Side-chain requirements of a minibinder against a Campylobacter putative nucleoside phosphorylase

The site on this putative nucleoside phosphorylase from Campylobacter poses a mixed chemical problem. A helix presents nonpolar side chains among several lysines, while a neighbouring loop offers a methionine and exposed backbone groups. A binder must cover the nonpolar surface while accommodating the charges and polar groups around it.

Target sequence: MAINSSLNSDILIVCAGAMESFEFAKSIGIGMVEPAINLTKILLNSNRLPKKIIFIGSCGLYGDEKLLEIYKSTQACNYEIAGIMGLGYTPIDMKIAKVSQETNIINSSNFITNSKDIAIKFKNLGFMAENMEAYAIWCVAMKFNIDFELILCATNYCDENAHNDFIKNYPKAKVNITKYLKSEGII

Starting binder, 65 residues: MKPLREMTDDERRAYLEAESPSFMRLIEQAERQGATDEILDDLYDYFDELEAEGEDPEELFAASR

Folding the sequences together gives this model.
Amino acid sequence: MAINSSLNSDILIVCAGAMESFEFAKSIGIGMVEPAINLTKILLNSNRLPKKIIFIGSCGLYGDEKLLEIYKSTQACNYEIAGIMGLGYTPIDMKIAKVSQETNIINSSNFITNSKDIAIKFKNLGFMAENMEAYAIWCVAMKFNIDFELILCATNYCDENAHNDFIKNYPKAKVNITKYLKSEGII
Amino acid sequence: MKPLREMTDDERRAYLEAESPSFMRLIEQAERQGATDEILDDLYDYFDELEAEGEDPEELFAASR
């Protein structure tokens, strides 16, 4: 058996990078713009496309699920805090459509939600959690007709303690993601 | 050996640079992000727990560039 199964040409494992880097994952950038560009470049330069893209990283919970647990999803949306607060408009169709009753819906924004009142509004729209990169990666995967999965570890609630909880919990979340991937045979 | 939280800064740095440079980088990043002493001590305790469980912390914390 190959020593590092994450190098399987059928599965591409990606992460944001920087603080959230993993030795077995390709770093593609933080937020929505850089990951979309970088992932697209990777796929266009590949001799053979992967059958599945797995994004690993942290998430912030909008509800009261447990921190440091693994949450999976196959769907992401981009819904902005400005839309929640009624502070702007968009011609982009922001419909929140569930692919199935069995997937969590992850929101992406270039800002981390740190207000419990705003988090409750996101929860009421049907989002479980947020991750800055998820929507960009989902969009790229869809354009290339590649299967997509998010494997996220919750580091914080989306409240006034979000930043401190992220700092406190991210090293533990990194270990939990790695152990989960090993236990599933993905790496 | 004594817990990381009970080491001096110099002792801790020497130990972590030998045992897990990757964890040392995570600590430095947490400090730059404004981690409190309580957060840092919790992280040091977590590292000690991993070692006590027989884990290899450097393998767990290693990162690609």

All structures and effects on binding described here came from computational prediction and are plausible estimates, not measurements. Each candidate was built from and compared with the reference, the best design up to that point. Mutated residues belong to the binder, and the residues they contact to the target.

The first candidate was Tyr46→Arg/Glu55→Gly/Leu60→Phe/Phe61→Tyr. Tyr46 had rested on Lys172 and Val175, Glu55 had paired with Lys179, Leu60 had contacted Val175, and Phe61 had covered Pro171 and Val175 while hydrogen-bonding to Lys174 through backbone. Predicted binding was reduced, and no reliable complex emerged. Losing a salt bridge and placing arginine near lysines may both have contributed.

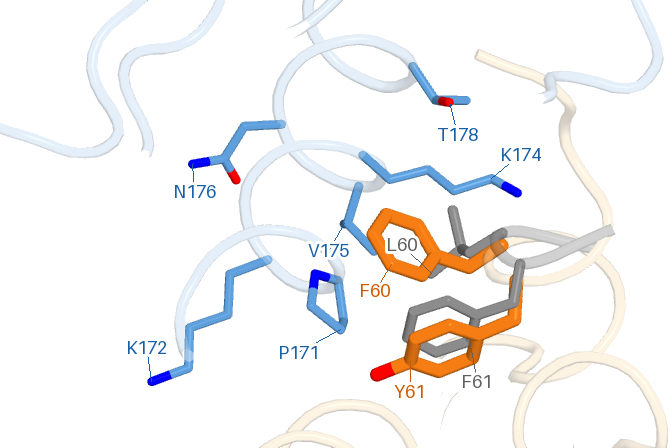
Leu60→Phe/Phe61→Tyr on the reference pose near Pro171, Lys174 and Val175, with old side chains gray, new ones orange and target residues blue. Only one of the repeated predictions is pictured each time, with dashes for its possible hydrogen bonds; the discussion ignores those that don't recur across predictions.

Gln29→Leu/Leu43→His/Glu51→Lys/Ala63→Pro came next. Gln29 in helix 2 had touched Met19, Leu43 in helix 3 had touched Pro171, and Ala63 in the terminal loop had touched Ser21; Glu51 had no stable partner. The modelled interface improved, and this candidate became the reference. His43 hydrogen-bonded to the backbone of Ile167 and Lys168 while lying against Ile167 and Pro171. Leu29 stayed on Met19, Lys51 remained free, and binder Pro63 and Ala62 formed backbone hydrogen bonds with Glu23. Binder Tyr46 also reached Pro171, and Ser64 bonded to Ser27. Histidine's combination of a flat ring and polar nitrogens plausibly suited its site, although no mutation could be credited individually.

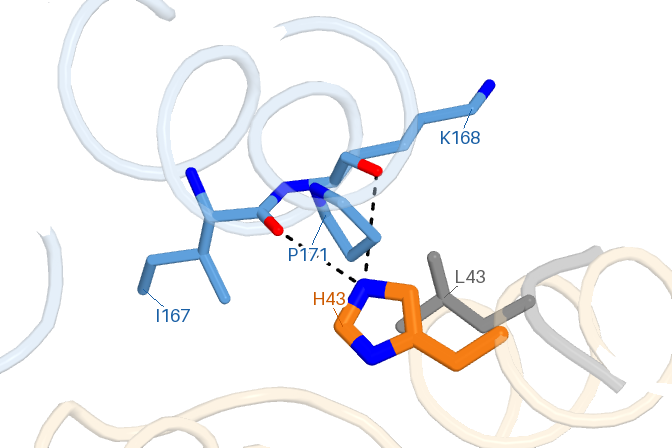
Leu43→His beside target Ile167, Lys168 and Pro171.

Leu60→Phe was then tested alone, at a helix 4 position that contacted Val175. It was predicted to weaken binding greatly, leaving no dependable binding mode. The ring may have been hard to accommodate with its surroundings unchanged.

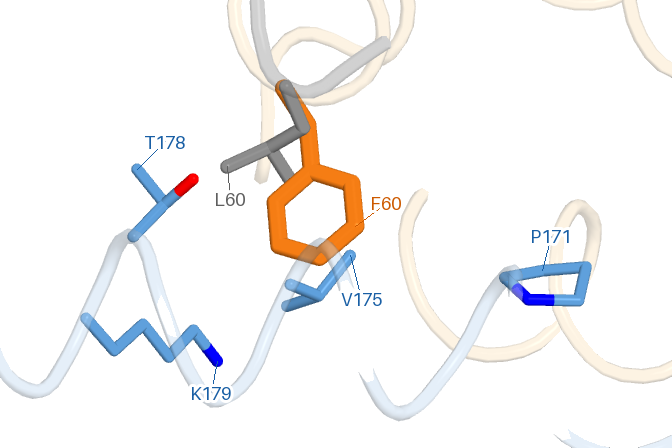
Leu60→Phe on the reference pose near target Pro171, Val175, Thr178 and Lys179.

In Ala30→Val/Gln33→Phe/Glu59→Lys/Phe61→Ile, Ala30 had grazed Met19 and Ile167, Gln33 had contacted Ile167 and the His163 backbone, Glu59 had paired with Lys182, and Phe61 had covered Pro171 and Val175. This candidate was predicted to bind far more weakly and could not be placed reliably. Charge reversal opposite Lys182 and loss of the ring at 61 were both possible causes.

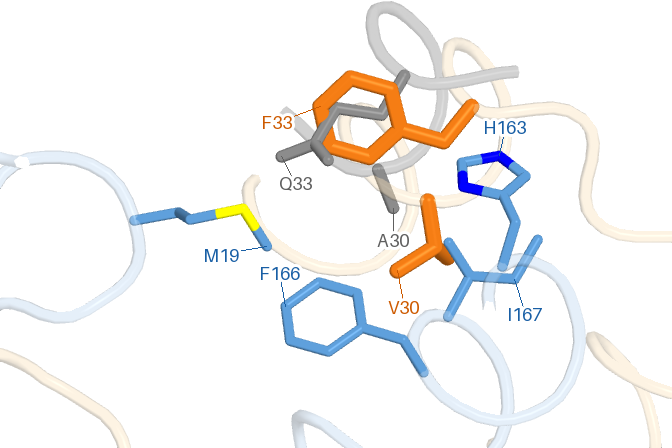
Gln33→Phe/Ala30→Val near target Met19, His163 and Ile167.

Leu50→Pro altered a helix 3 residue that only brushed Val175. The modelled interface deteriorated sharply, with no settled pose. Proline lacks the amide hydrogen that a helix needs, so it probably disturbed the binder's own structure.

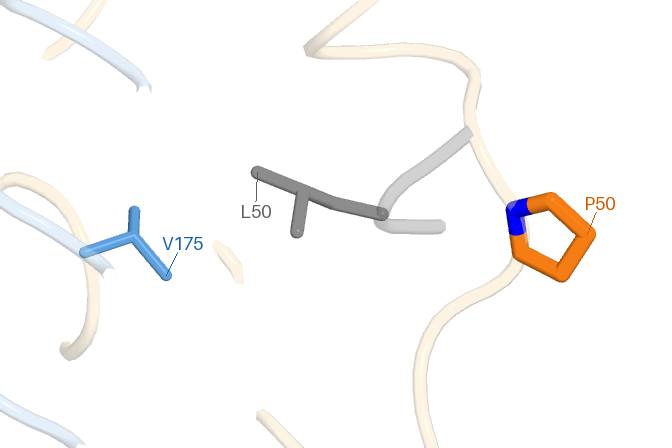
Leu50→Pro on the reference pose beside target Val175.

Leu29→Met/Leu60→Phe/Pro63→Ile/Arg65→Lys replaced residues that met Met19, Val175, the Glu23 backbone and, marginally, Glu23, respectively. Predicted binding was essentially unchanged, and the reference was kept. Met29 held Met19, Phe60 spread across Val175, Thr178 and Lys179, Ile63 lay against Ser21, and Lys65 had no lasting contact. Backbone-mediated hydrogen bonds to Lys174 and Ser21 disappeared. Phenylalanine could therefore fit at 60 in this context, perhaps because exchanging Pro63 let the binder's tail adjust.

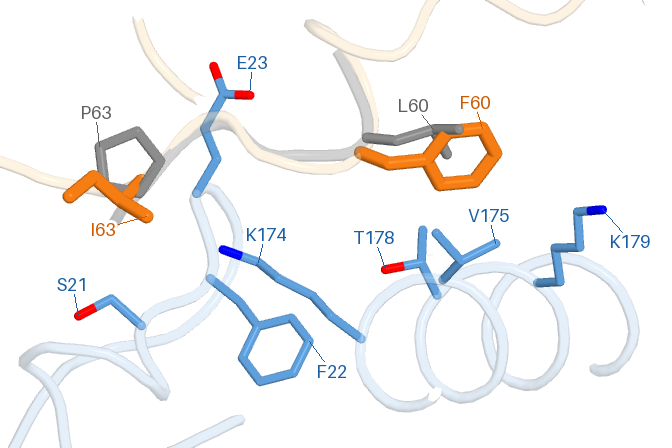
Leu60→Phe/Pro63→Ile near target Ser21, Glu23, Val175, Thr178 and Lys179.

Gln33→Ile changed the helix 2 residue beside Ile167 and His163. It was expected neither to help nor to hurt, and was not adopted. Ile33 touched both residues and retained a backbone hydrogen bond with His163, while binder Leu26 reached Met19. The glutamine amide thus appeared dispensable.

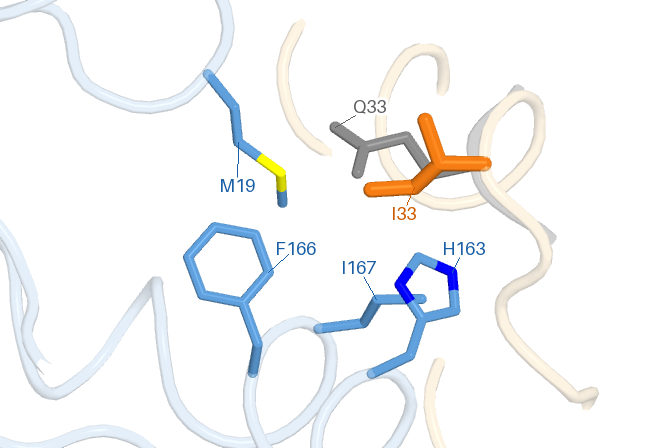
Gln33→Ile near target Met19, His163 and Ile167.

Ala35→Tyr enlarged a loop residue in slight contact with Ile167. Predicted binding fell steeply, and no credible complex was obtained. The turn between helices 2 and 3 may have lacked room for a ring.

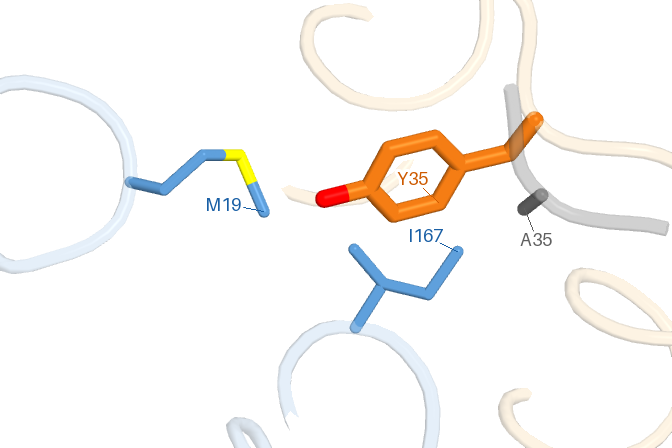
Ala35→Tyr near target Met19 and Ile167.

The next candidate was Ala30→Glu/Tyr46→Trp/Phe61→Tyr/Ser64→Gln. Ala30 had skimmed Met19 and Ile167, Tyr46 and Phe61 had shared Pro171 and Val175, and Ser64 had hydrogen-bonded to Ser21, Phe22, Ala25 and Ser27. The set was expected to hurt binding severely, and its placement was uncertain. A charge beside nonpolar residues, larger aromatic side chains or loss of the serine hydroxyl could each have been responsible.

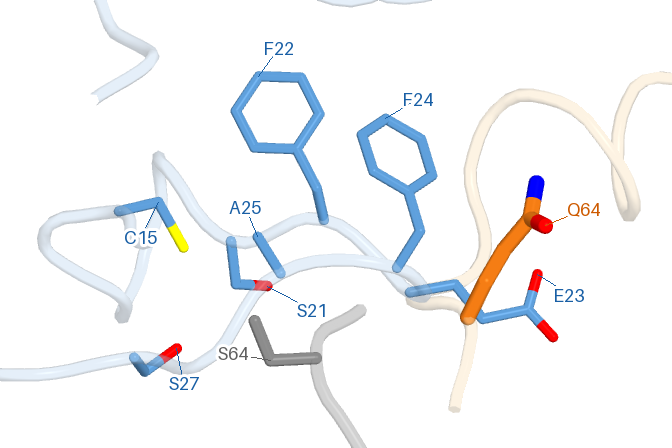
Ser64→Gln on the reference pose near target Ser21, Phe22, Ala25 and Ser27.

Leu26→Phe modified a helix 2 residue that leaned on Pro171. It was predicted to strengthen binding and was carried forward as the new reference. Phe26 contacted Met19, Tyr170 and Pro171, apparently filling nonpolar space between the target's loop and helix. Binder Gln33 gained contact with Met19 and Phe61 settled against Lys174, although backbone-mediated hydrogen bonds to Lys174 and Ser21 were lost.

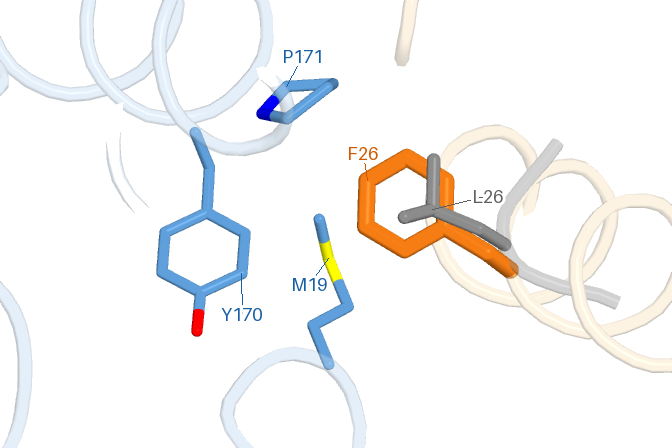
Leu26→Phe among target Met19, Tyr170 and Pro171.

Ser20→Tyr concerned a loop residue with no persistent target contact. Predicted binding stayed about level, so the reference stood. The tyrosine likewise found no partner, presumably being too distant.

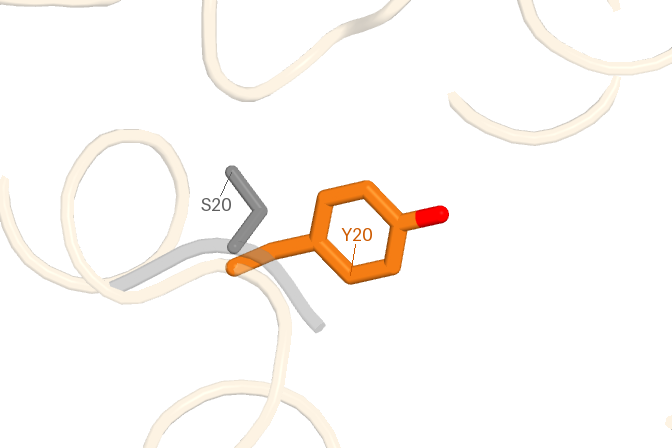
Ser20→Tyr, with no target residue close enough to draw.

Phe61→Leu exchanged the helix 4 ring that lay over Pro171, Lys174 and Val175. The candidate was predicted to bind much more weakly. Leu61 kept only Lys174, through packing and a backbone hydrogen bond, and binder Leu29 and Gln33 lost Met19. A salt bridge from binder Asp42 to Lys172 and backbone hydrogen bonds at 62 and 63 did not compensate. Leucine was probably too small to span the patch.

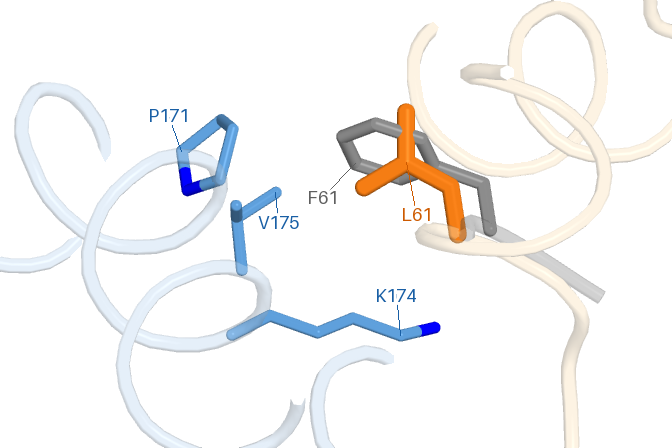
Phe61→Leu beside target Pro171, Lys174 and Val175.

Glu19→Asn removed a charge from helix 1, at a position without a steady partner. The modelled interface was no better or worse, and the mutation was dropped. Asn19 also stayed clear of the target, which likely explained the indifference.

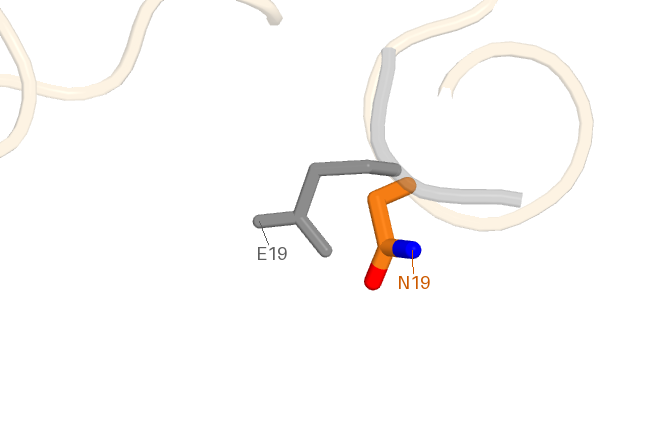
Glu19→Asn, with no target residue within drawing range.

Leu29→Tyr/Gly34→Ala/Ile39→Lys/Asp42→Phe followed. Leu29 had contacted Met19, and Ile39 had nestled against Asn164, Ile167 and Lys168; Gly34 and Asp42 had lightly touched Ile167 and Lys168, respectively. Predicted binding was greatly reduced, without a well-defined pose. Adding a lysine and removing an acid near Lys168 may have created repulsion, though the four effects were inseparable.

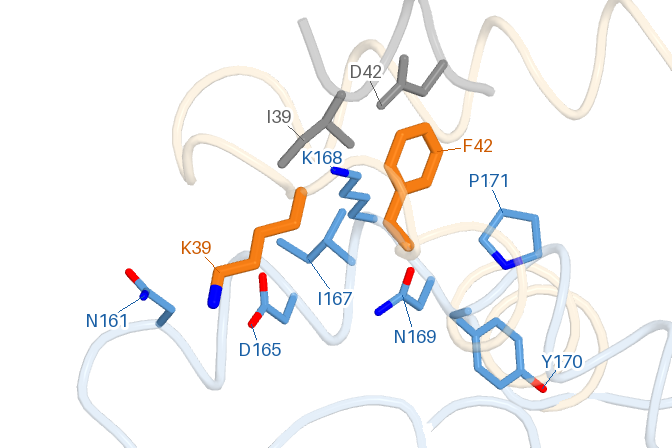
Asp42→Phe/Ile39→Lys on the reference pose near target Ile167 and Lys168.

Ala30→Phe/Ala35→Leu/Leu50→Ala/Ser64→Asn altered three residues in glancing contact with Met19, Ile167 or Val175, plus the serine bonded to Phe22, Ala25 and Ser27. The modelled interface deteriorated markedly, and no trustworthy arrangement remained. Crowding at the former alanines, poorer packing within the binder or disrupted hydrogen bonds might account for this.

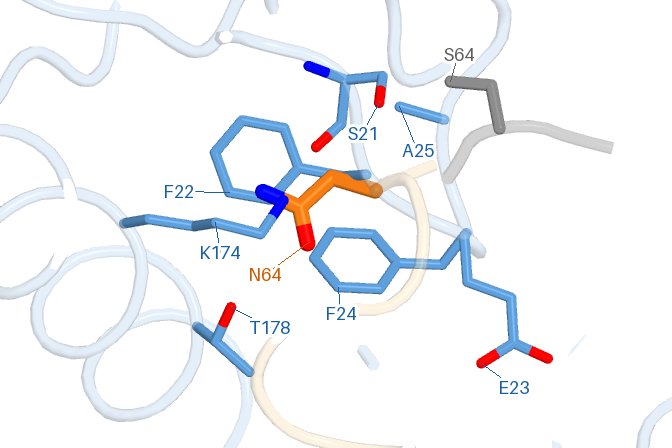
Ser64→Asn on the reference pose near target Phe22, Glu23 and Ala25.

Phe26→Tyr added a hydroxyl to the ring contacting Met19, Tyr170 and Pro171. Predicted binding hardly moved, and phenylalanine was retained. Tyr26 kept the same three partners, suggesting that the ring mattered and the hydroxyl was merely tolerated.

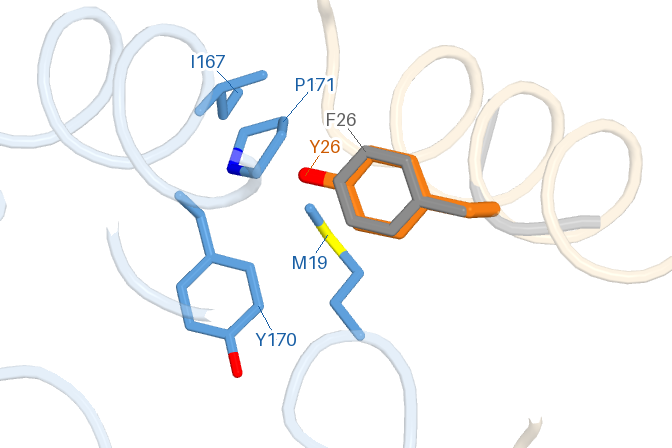
Phe26→Tyr among target Met19, Ile167, Tyr170 and Pro171.

In Leu29→Ile/Leu50→Thr/Leu60→Arg/Arg65→Val, Leu29 had met Met19 and Leu60 had met Val175, while Leu50 and Arg65 had only grazed Val175 and Glu23, respectively. These mutations were predicted to weaken binding drastically, and the pose was unresolved. Arginine near Val175 and Lys179 was one suspect; β-branched residues within helices were another.

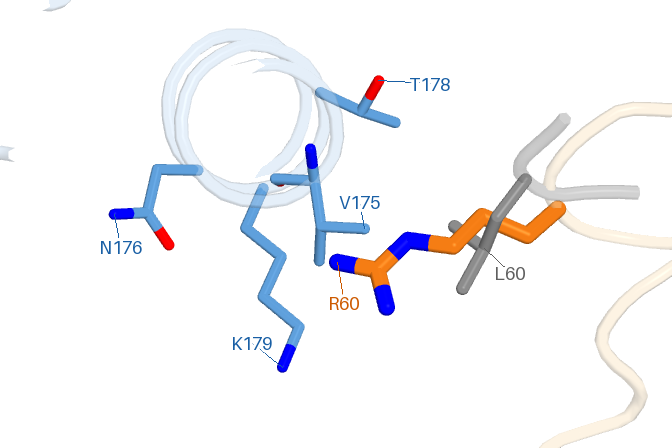
Leu60→Arg on the reference pose near target Val175, Thr178 and Lys179.

Tyr46→His/Glu55→Asp/Glu59→Gln/Phe61→Asp changed both aromatic residues over Pro171 and Val175 and the glutamates paired with Lys179 and Lys182. Much weaker binding was predicted, again with no convincing complex. Aspartate was probably a poor cover for the nonpolar patch, and shortening or neutralizing the glutamates may have added to the loss.

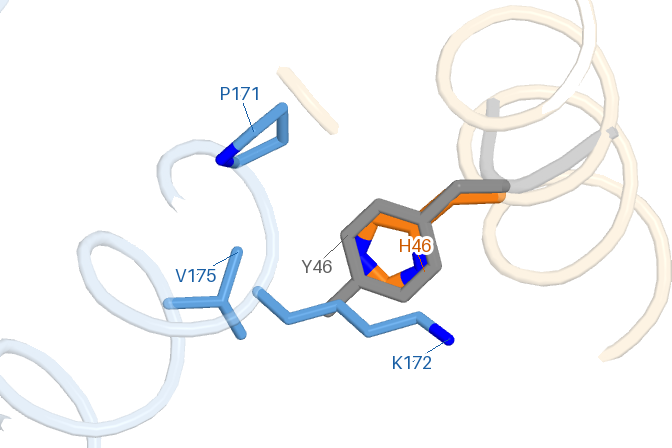
Tyr46→His on the reference pose beside target Pro171, Lys172 and Val175.

The best design overall carried Leu26→Phe/Gln29→Leu/Leu43→His/Glu51→Lys/Ala63→Pro. Its interface was modelled with confidence, and it was predicted to bind far more tightly than the starting binder.

Final sequence: MKPLREMTDDERRAYLEAESPSFMRFIELAERQGATDEILDDHYDYFDELKAEGEDPEELFAPSR

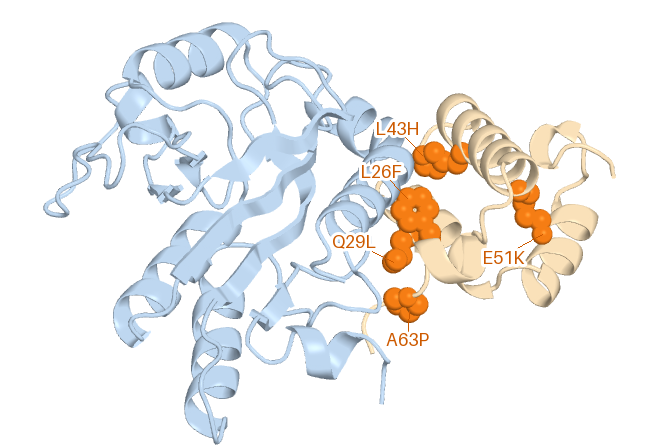
The final complex, with the target pale blue, the binder pale orange and side chains differing from the start as orange spheres.

The predictions favored aromatic coverage of the target's nonpolar surface, with the clearest evidence at two binder positions: phenylalanine or tyrosine at 26, against Met19, Tyr170 and Pro171, and phenylalanine at 61, against Pro171, Lys174 and Val175. Binder Tyr46 and Leu60 completed the cover of Val175, Leu29 met Met19, and Ile39 and either glutamine or isoleucine at 33 met Ile167. Polar support came from binder His43 and Ser64, both bonded to target backbone, and from Glu55 and Glu59, opposite Lys179 and Lys182, although none of these four was tested alone.

The predictions disfavored leucine at 61, proline at 50, tyrosine at 35 and phenylalanine at 60 as a lone mutation. Less certainly, because the mutations came in groups, they argued against enlarging binder Ala30 or Ser64 and against placing positive charge opposite the target's lysines. The mutations at binder positions 19 and 20, away from the interface, offered no predicted gain.